# Shaping a minibinder against ribosomal protein bL21

The target is large ribosomal subunit protein bL21 from a Chloroflexota bacterium: MGYAVFATGGKQYRVSPGDVIEVDRLDAEASGSMTFADVLLVSDEDGVHVGQPTVDGASVEASVLEHVRGRKIRIFTYRASKRRRRRMGHRQELTRVRIDSISAQPA

The starting design is a helical minibinder of 77 residues: GYERLVDQALRMARAHAPEVDSRRALEQARREYLFVADVIADDALEKTRGGARRARIRRLHRALLRQLRRLFDEKAQ

Folding the sequences together gives this model.
């Protein structure tokens, strides 16, 4: 019953097998699979293993469930041609994935 | 225990920061180490009972965050 921390899209996620999380939109087919290789930390029955900066040979396998749009966010933009600030409504594009397994060994 | 993980995270950050040559990569490394610092503290708190023991974990966690911030902020200068 371990967990891992991985990095993708400039963000970090703590996950365990079975979790469903939303990450920044990925270019993957729905119902496809993904491997996240930038694993920063693995916790298993032997303890917590901190990467240097990544844990060599570790990966997180996930299934792409769907691509969704998140809550509306307000974004700040600067338009040089008009020299003004304006607010726009924008929905963050996300991909919902299920964490299938955490591997901590070289293939 | 937790004290060993704190020492390890700090050693790794100190070894990593000099090898990073861009501001963008330095900021990413900073975020990653701070995130890991939070995760190991949360993990330790989940496994630890007793107010005094938990208070010690929280103190060490704050100290680790301060040291990591100092390390990466100084490298950015």
């Amino acid at each position: 019953m371990g967990y891992a921390v991985f990095a993708t899209g400039g963000k970090q996620y703590r996950v365990s097998p079975g979790d469903v999380i939303e990450v920044d939109r990925l270019d993957a087919e729905a119902s496809g699979s993904m491997t996240f290789a930038d694993v920063l930390l693995v916790s298993d029955e032997d303890g917590v293993h901190v990467g240097q900066p990544t844990v060599d040979g570790a990966s997180v396998e996930a299934s792409v469930l769907e691509h969704v749009r998140g809550r509306k966010i307000r974004i700040f933009t600067y338009r040089a041609s008009k020299r003004r600030r304006r607010r726009m409504g924008h929905r963050q594009e996300l991909t919902r994935v299920r964490i299938d397994s955490i591997s901590a060994q070289p293939a | 225990g937790y004290e060993r993980l704190v020492d390890q995270a700090l050693r790794m950050a100190r070894a990593h920061a000099p090898e990073v040559d861009s501001r963008r990569a330095l900021e990413q490394a900073r975020r990653e180490y701070l995130f890991v610092a939070d995760v190991i503290a949360d993990d330790a708190l989940e496994k630890t009972r007793g107010g005094a023991r938990r208070a010690r974990i929280r103190r060490l966690h704050r100290a680790l965050l301060r040291q990591l911030r100092r390390l990466f902020d100084e490298k950015a200068q």

The site spans the target's strands, including Y3, V5, Q12, Y13, R14, L40, L41 and V48, and a loop carrying Q52 and P53. The binder's helix 2 lies across the strands, while helix 1 reaches V48 and the loop.

All structures and binding effects here are computer predictions, not measurements. Each round tests an edit against the baseline, the best design so far.

## Helix 2 across the strands

How would I40Y change the binder's engagement with the target? It is predicted to weaken engagement sharply. The binder's I40 only grazes target L41 and V48, and with tyrosine there the complex can no longer be modelled reliably. There may be too little room for a ring.

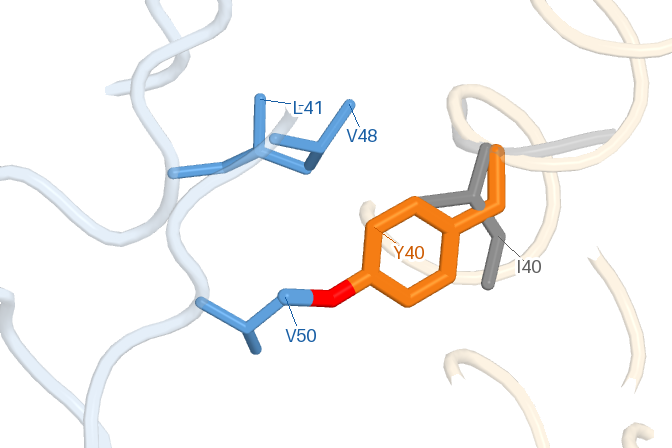
I40Y beside target L41, V48 and V50, with the old side chain gray, the new one orange and target residues blue. Dashes in these pictures mark polar contacts in a single prediction; the text goes by what most predictions agree on, which may be fewer bonds.

Can the V39I variant out-bind the baseline? No, it is predicted to fall short. Both side chains rest against target Y3, V5, R14 and L41, so the list of contacts does not explain the loss. Valine may already fill the space, leaving isoleucine's extra carbon to crowd it.

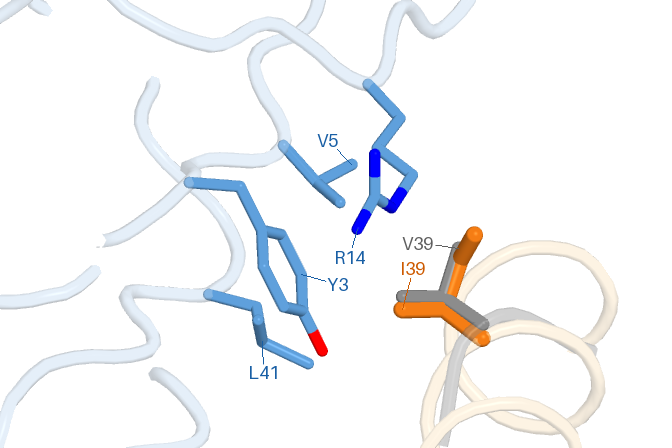
V39I with target Y3, V5, R14 and L41.

Weaker or stronger: the binder with V36F? Much weaker, by prediction. The binder's V36 sits against target L40, whereas the phenylalanine variant finds no dependable placement on the target. A bulky ring here probably keeps helix 2 from settling onto the strands.

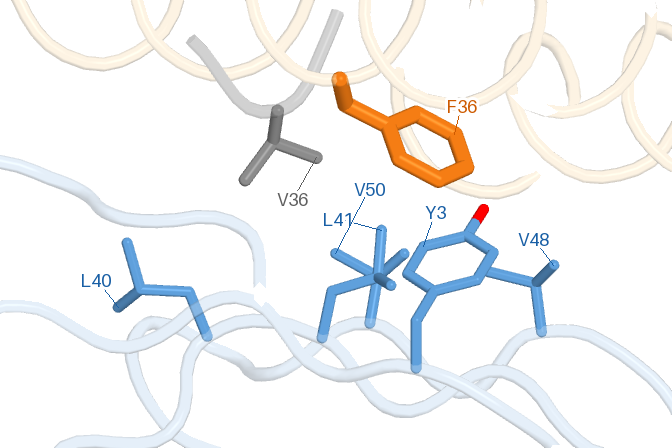
V36F with target Y3, L40, L41, V48 and V50.

Is this binder improved by E32W? It appears not; predicted binding worsens. Tryptophan keeps glutamate's contacts with target Q12 and L40 and adds A7 and P53, while binder Q8 meets target V50. However, binder V39 leaves target L41, and binder D43 loses its hydrogen bond to target Y3. The large ring may win local contact by unseating the rest of the helix.

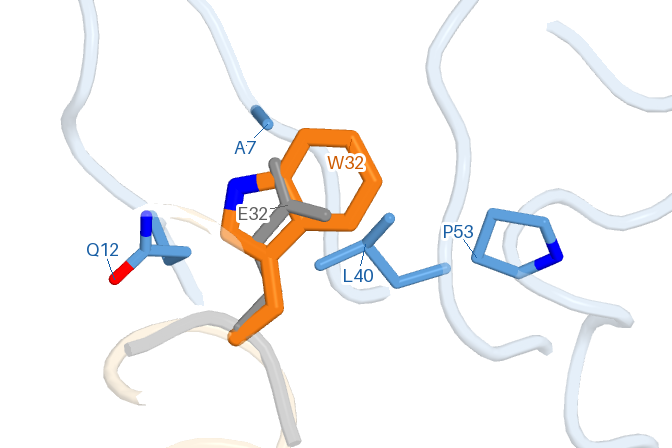
E32W with target A7, Q12, L40 and P53.

## Around the rim of the site

How would A15R change engagement? It is predicted to strengthen it, and A15R enters the baseline. Neither alanine nor arginine at this helix 1 position holds a lasting contact with the target, though binder Q28 now touches target G10. The benefit seems indirect, and its cause is unclear.

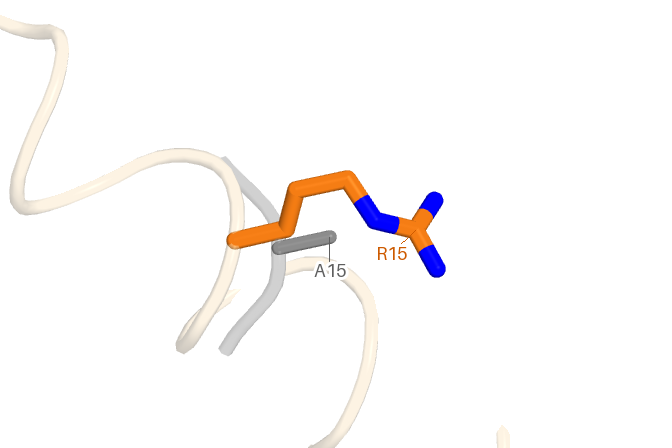
A15R, with no target residue near enough to draw.

Can the E32R variant out-bind this new baseline? No, it falls short in the prediction. Arginine still touches target Q12 and L40 and adds a salt bridge to target D38. Meanwhile, binder M12 shifts from target Q52 to P53, and binder H16 loses P53. The new charge pair apparently does not repay the disturbance to helix 1.

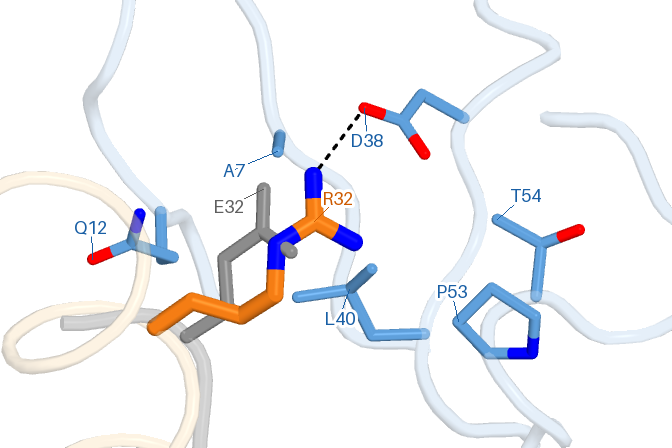
E32R with target A7, Q12, D38, L40, P53 and T54.

Weaker or stronger: the binder with D43E? Weaker, as modelled. The binder's D43, on helix 2, lies against target Y3 and hydrogen-bonds to it. Glutamate keeps both interactions, adds a hydrogen bond to target S43 and touches V48. These gains leave the loss unexplained, although a longer, more flexible side chain may cost more to hold still.

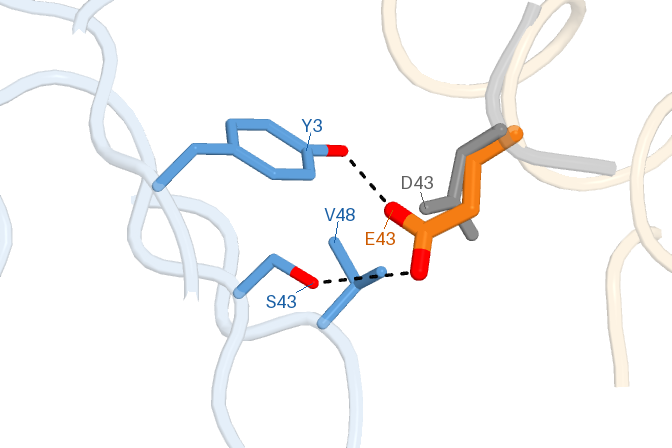
D43E with target Y3, S43 and V48.

Is this binder improved by L5W? It appears not; computed binding declines. On helix 1, leucine's contact with target V48 gives way to tryptophan's with V50. Binder I40 gains contact with target L41, but binder D43 no longer hydrogen-bonds to target Y3. The larger side chain may shift how both helices sit.

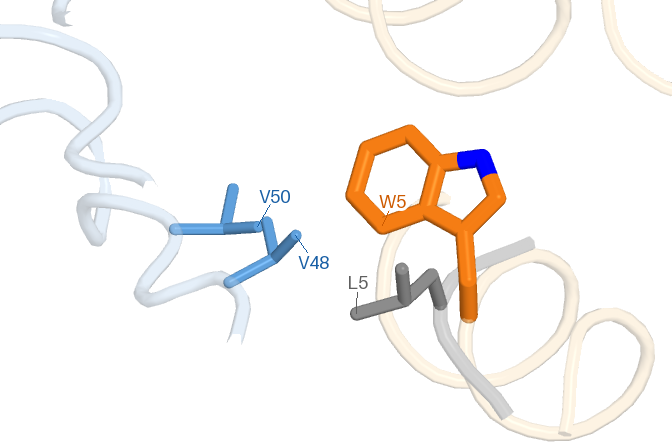
L5W with target V48 and V50.

## The target's Q12 and the loop near Q52

How would F35T change engagement? It is expected to weaken it greatly. The binder's F35, on helix 2, covers target V5, Q12 and Y13. Threonine reaches only Q12, albeit with a hydrogen bond. Binder Q28 also loses target G10, and binder V36 loses target L40. The ring appears to be an anchor that a small polar group cannot replace.

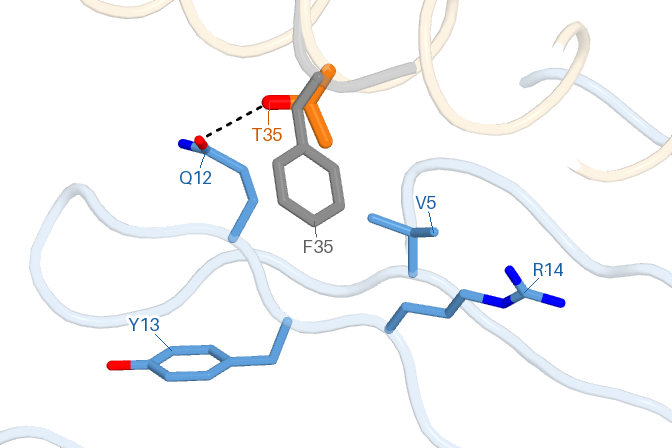
F35T with target V5, Q12, Y13 and R14.

Can the E32N variant out-bind the baseline? Yes, it is predicted to, and E32N is kept alongside A15R. Where glutamate simply leans on target Q12, asparagine hydrogen-bonds to it while staying against L40. Together with the tryptophan and arginine results, this suggests that the position suits a short, neutral, polar side chain.

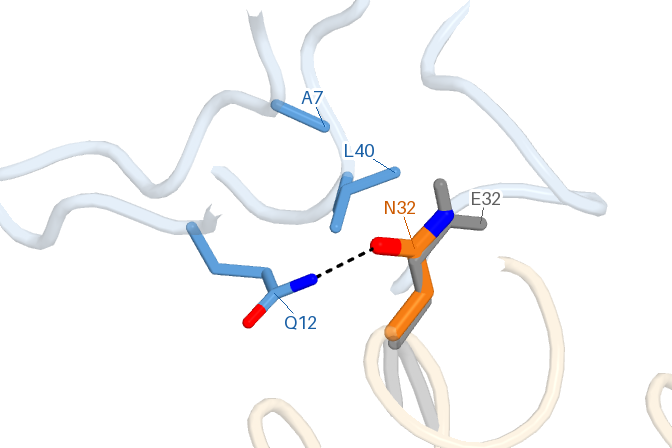
E32N with target A7, Q12 and L40.

Weaker or stronger: the binder with M12Y? Stronger, by prediction, so M12Y joins the baseline. On helix 1, methionine touches target Q52, while tyrosine spans both V50 and Q52. Its broad ring plausibly covers enough extra surface to outweigh the loss of a hydrogen bond from binder R31 to the backbone of target G10.

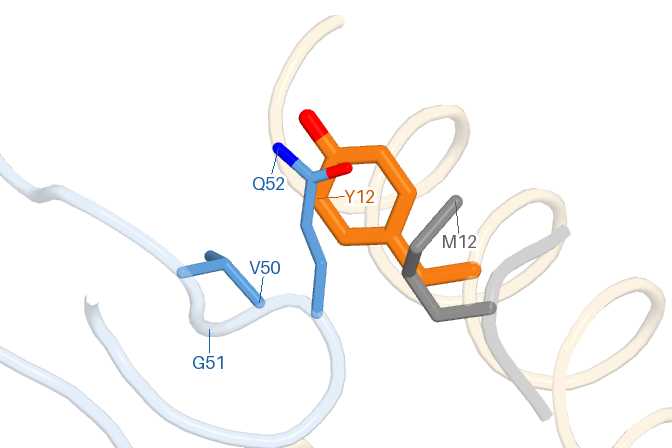
M12Y with target V50, G51 and Q52.

## The outer helix positions and the patch at V50

Is this binder improved by E46R? It appears not; predicted binding hardly changes. The binder's E46, on helix 2, only brushes target R14. Arginine puts a positive charge near that positive residue without evident cost, perhaps because both can turn toward water.

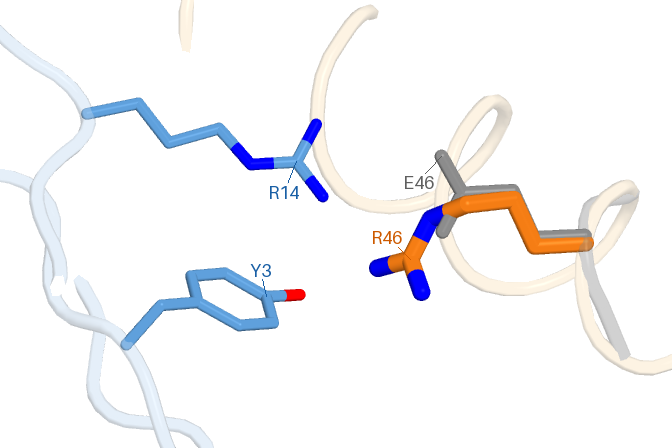
E46R with target Y3 and R14.

How would D73E change engagement? It leaves predicted engagement about the same. This helix 3 position makes no sustained target contact with either acid. A salt bridge appears between binder E46 and target R14 but brings no clear gain, again suggesting that this pairing matters little.

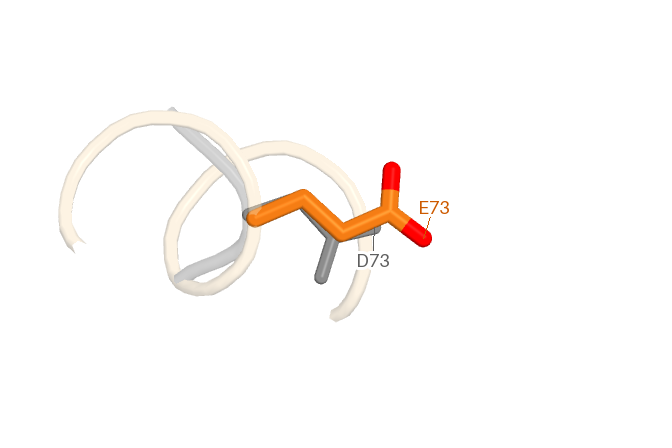
D73E, with no target residue close enough to show.

Can the R14K variant out-bind the baseline? No, the prediction is roughly a tie. The binder's own R14, on helix 1, has no regular partner on the target, and neither does lysine. The edit also preserves the charge, so little change makes sense.

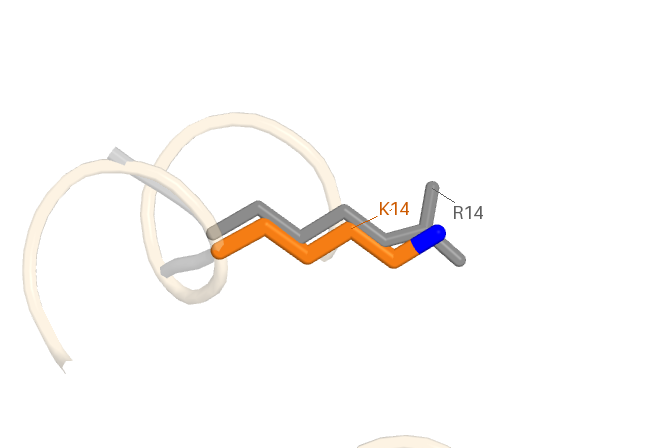
R14K, with no target residue within drawing range.

Weaker or stronger: the binder with Y12K? Weaker, as computed, so tyrosine stays. Lysine still touches target V50 and Q52 and even hydrogen-bonds to the V50 backbone, but binder V39 loses target L41. A thin, charged chain probably covers this patch less well than a flat ring.

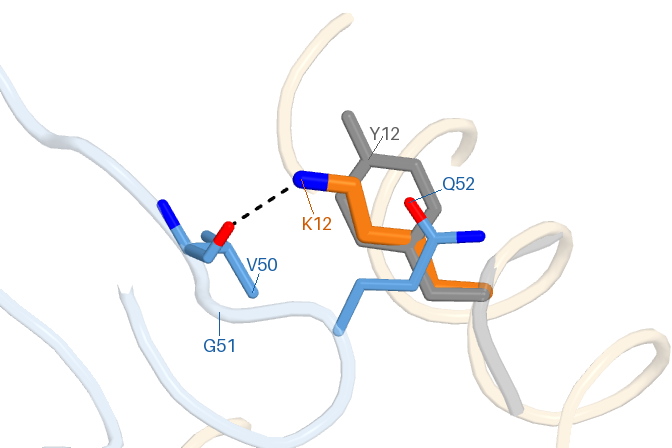
Y12K with target V50, G51 and Q52.

Is this binder improved by A9V? It appears not; modelled binding stays about level, and alanine remains. Valine reaches from helix 1 to target V50, which alanine does not steadily touch, and binder R31 regains its hydrogen bond to the target's G10 backbone. Yet binder V39 loses target L41, and binder D43 loses its hydrogen bond to target Y3. The gains and losses may cancel.

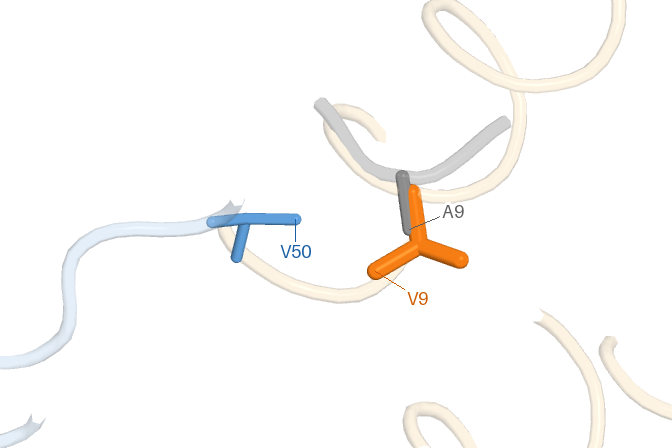
A9V with target V50.

## The whole interface

The best design carries M12Y/A15R/E32N and is predicted to bind far better than the starting one, with a confidently modelled interface: GYERLVDQALRYARRHAPEVDSRRALEQARRNYLFVADVIADDALEKTRGGARRARIRRLHRALLRQLRRLFDEKAQ

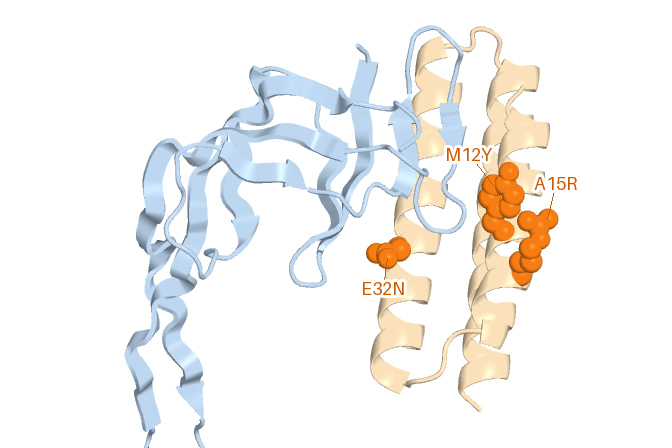
The final complex, with the target pale blue, the binder pale orange and the side chains that differ from the start as orange spheres.

The predictions favor a binder whose helix 2 fits closely against the target's strands. They favor an aromatic ring at binder position 35, over target V5, Q12 and Y13, with compact hydrophobic side chains nearby: V36 against target L40, V39 against Y3, V5 and L41, and I40 at the margin. Short polar residues flank this core, with binder N32 hydrogen-bonding to target Q12 and binder D43 to target Y3.

On helix 1, they favor leucine at position 5 against target V48 and tyrosine at 12 across target V50 and Q52. Binder H16 keeps its contact with target P53, and arginine at 15 helps without touching the target steadily.

The predictions argue against extra bulk at binder positions 5, 32, 36, 39, 40 and 43, and against trading the ring at 35 for a small polar group or the ring at 12 for lysine. Edits tried at 9, 14, 46 and 73 make little difference. On this target, an added hydrogen bond or salt bridge seems to count for less than keeping the whole interface well seated.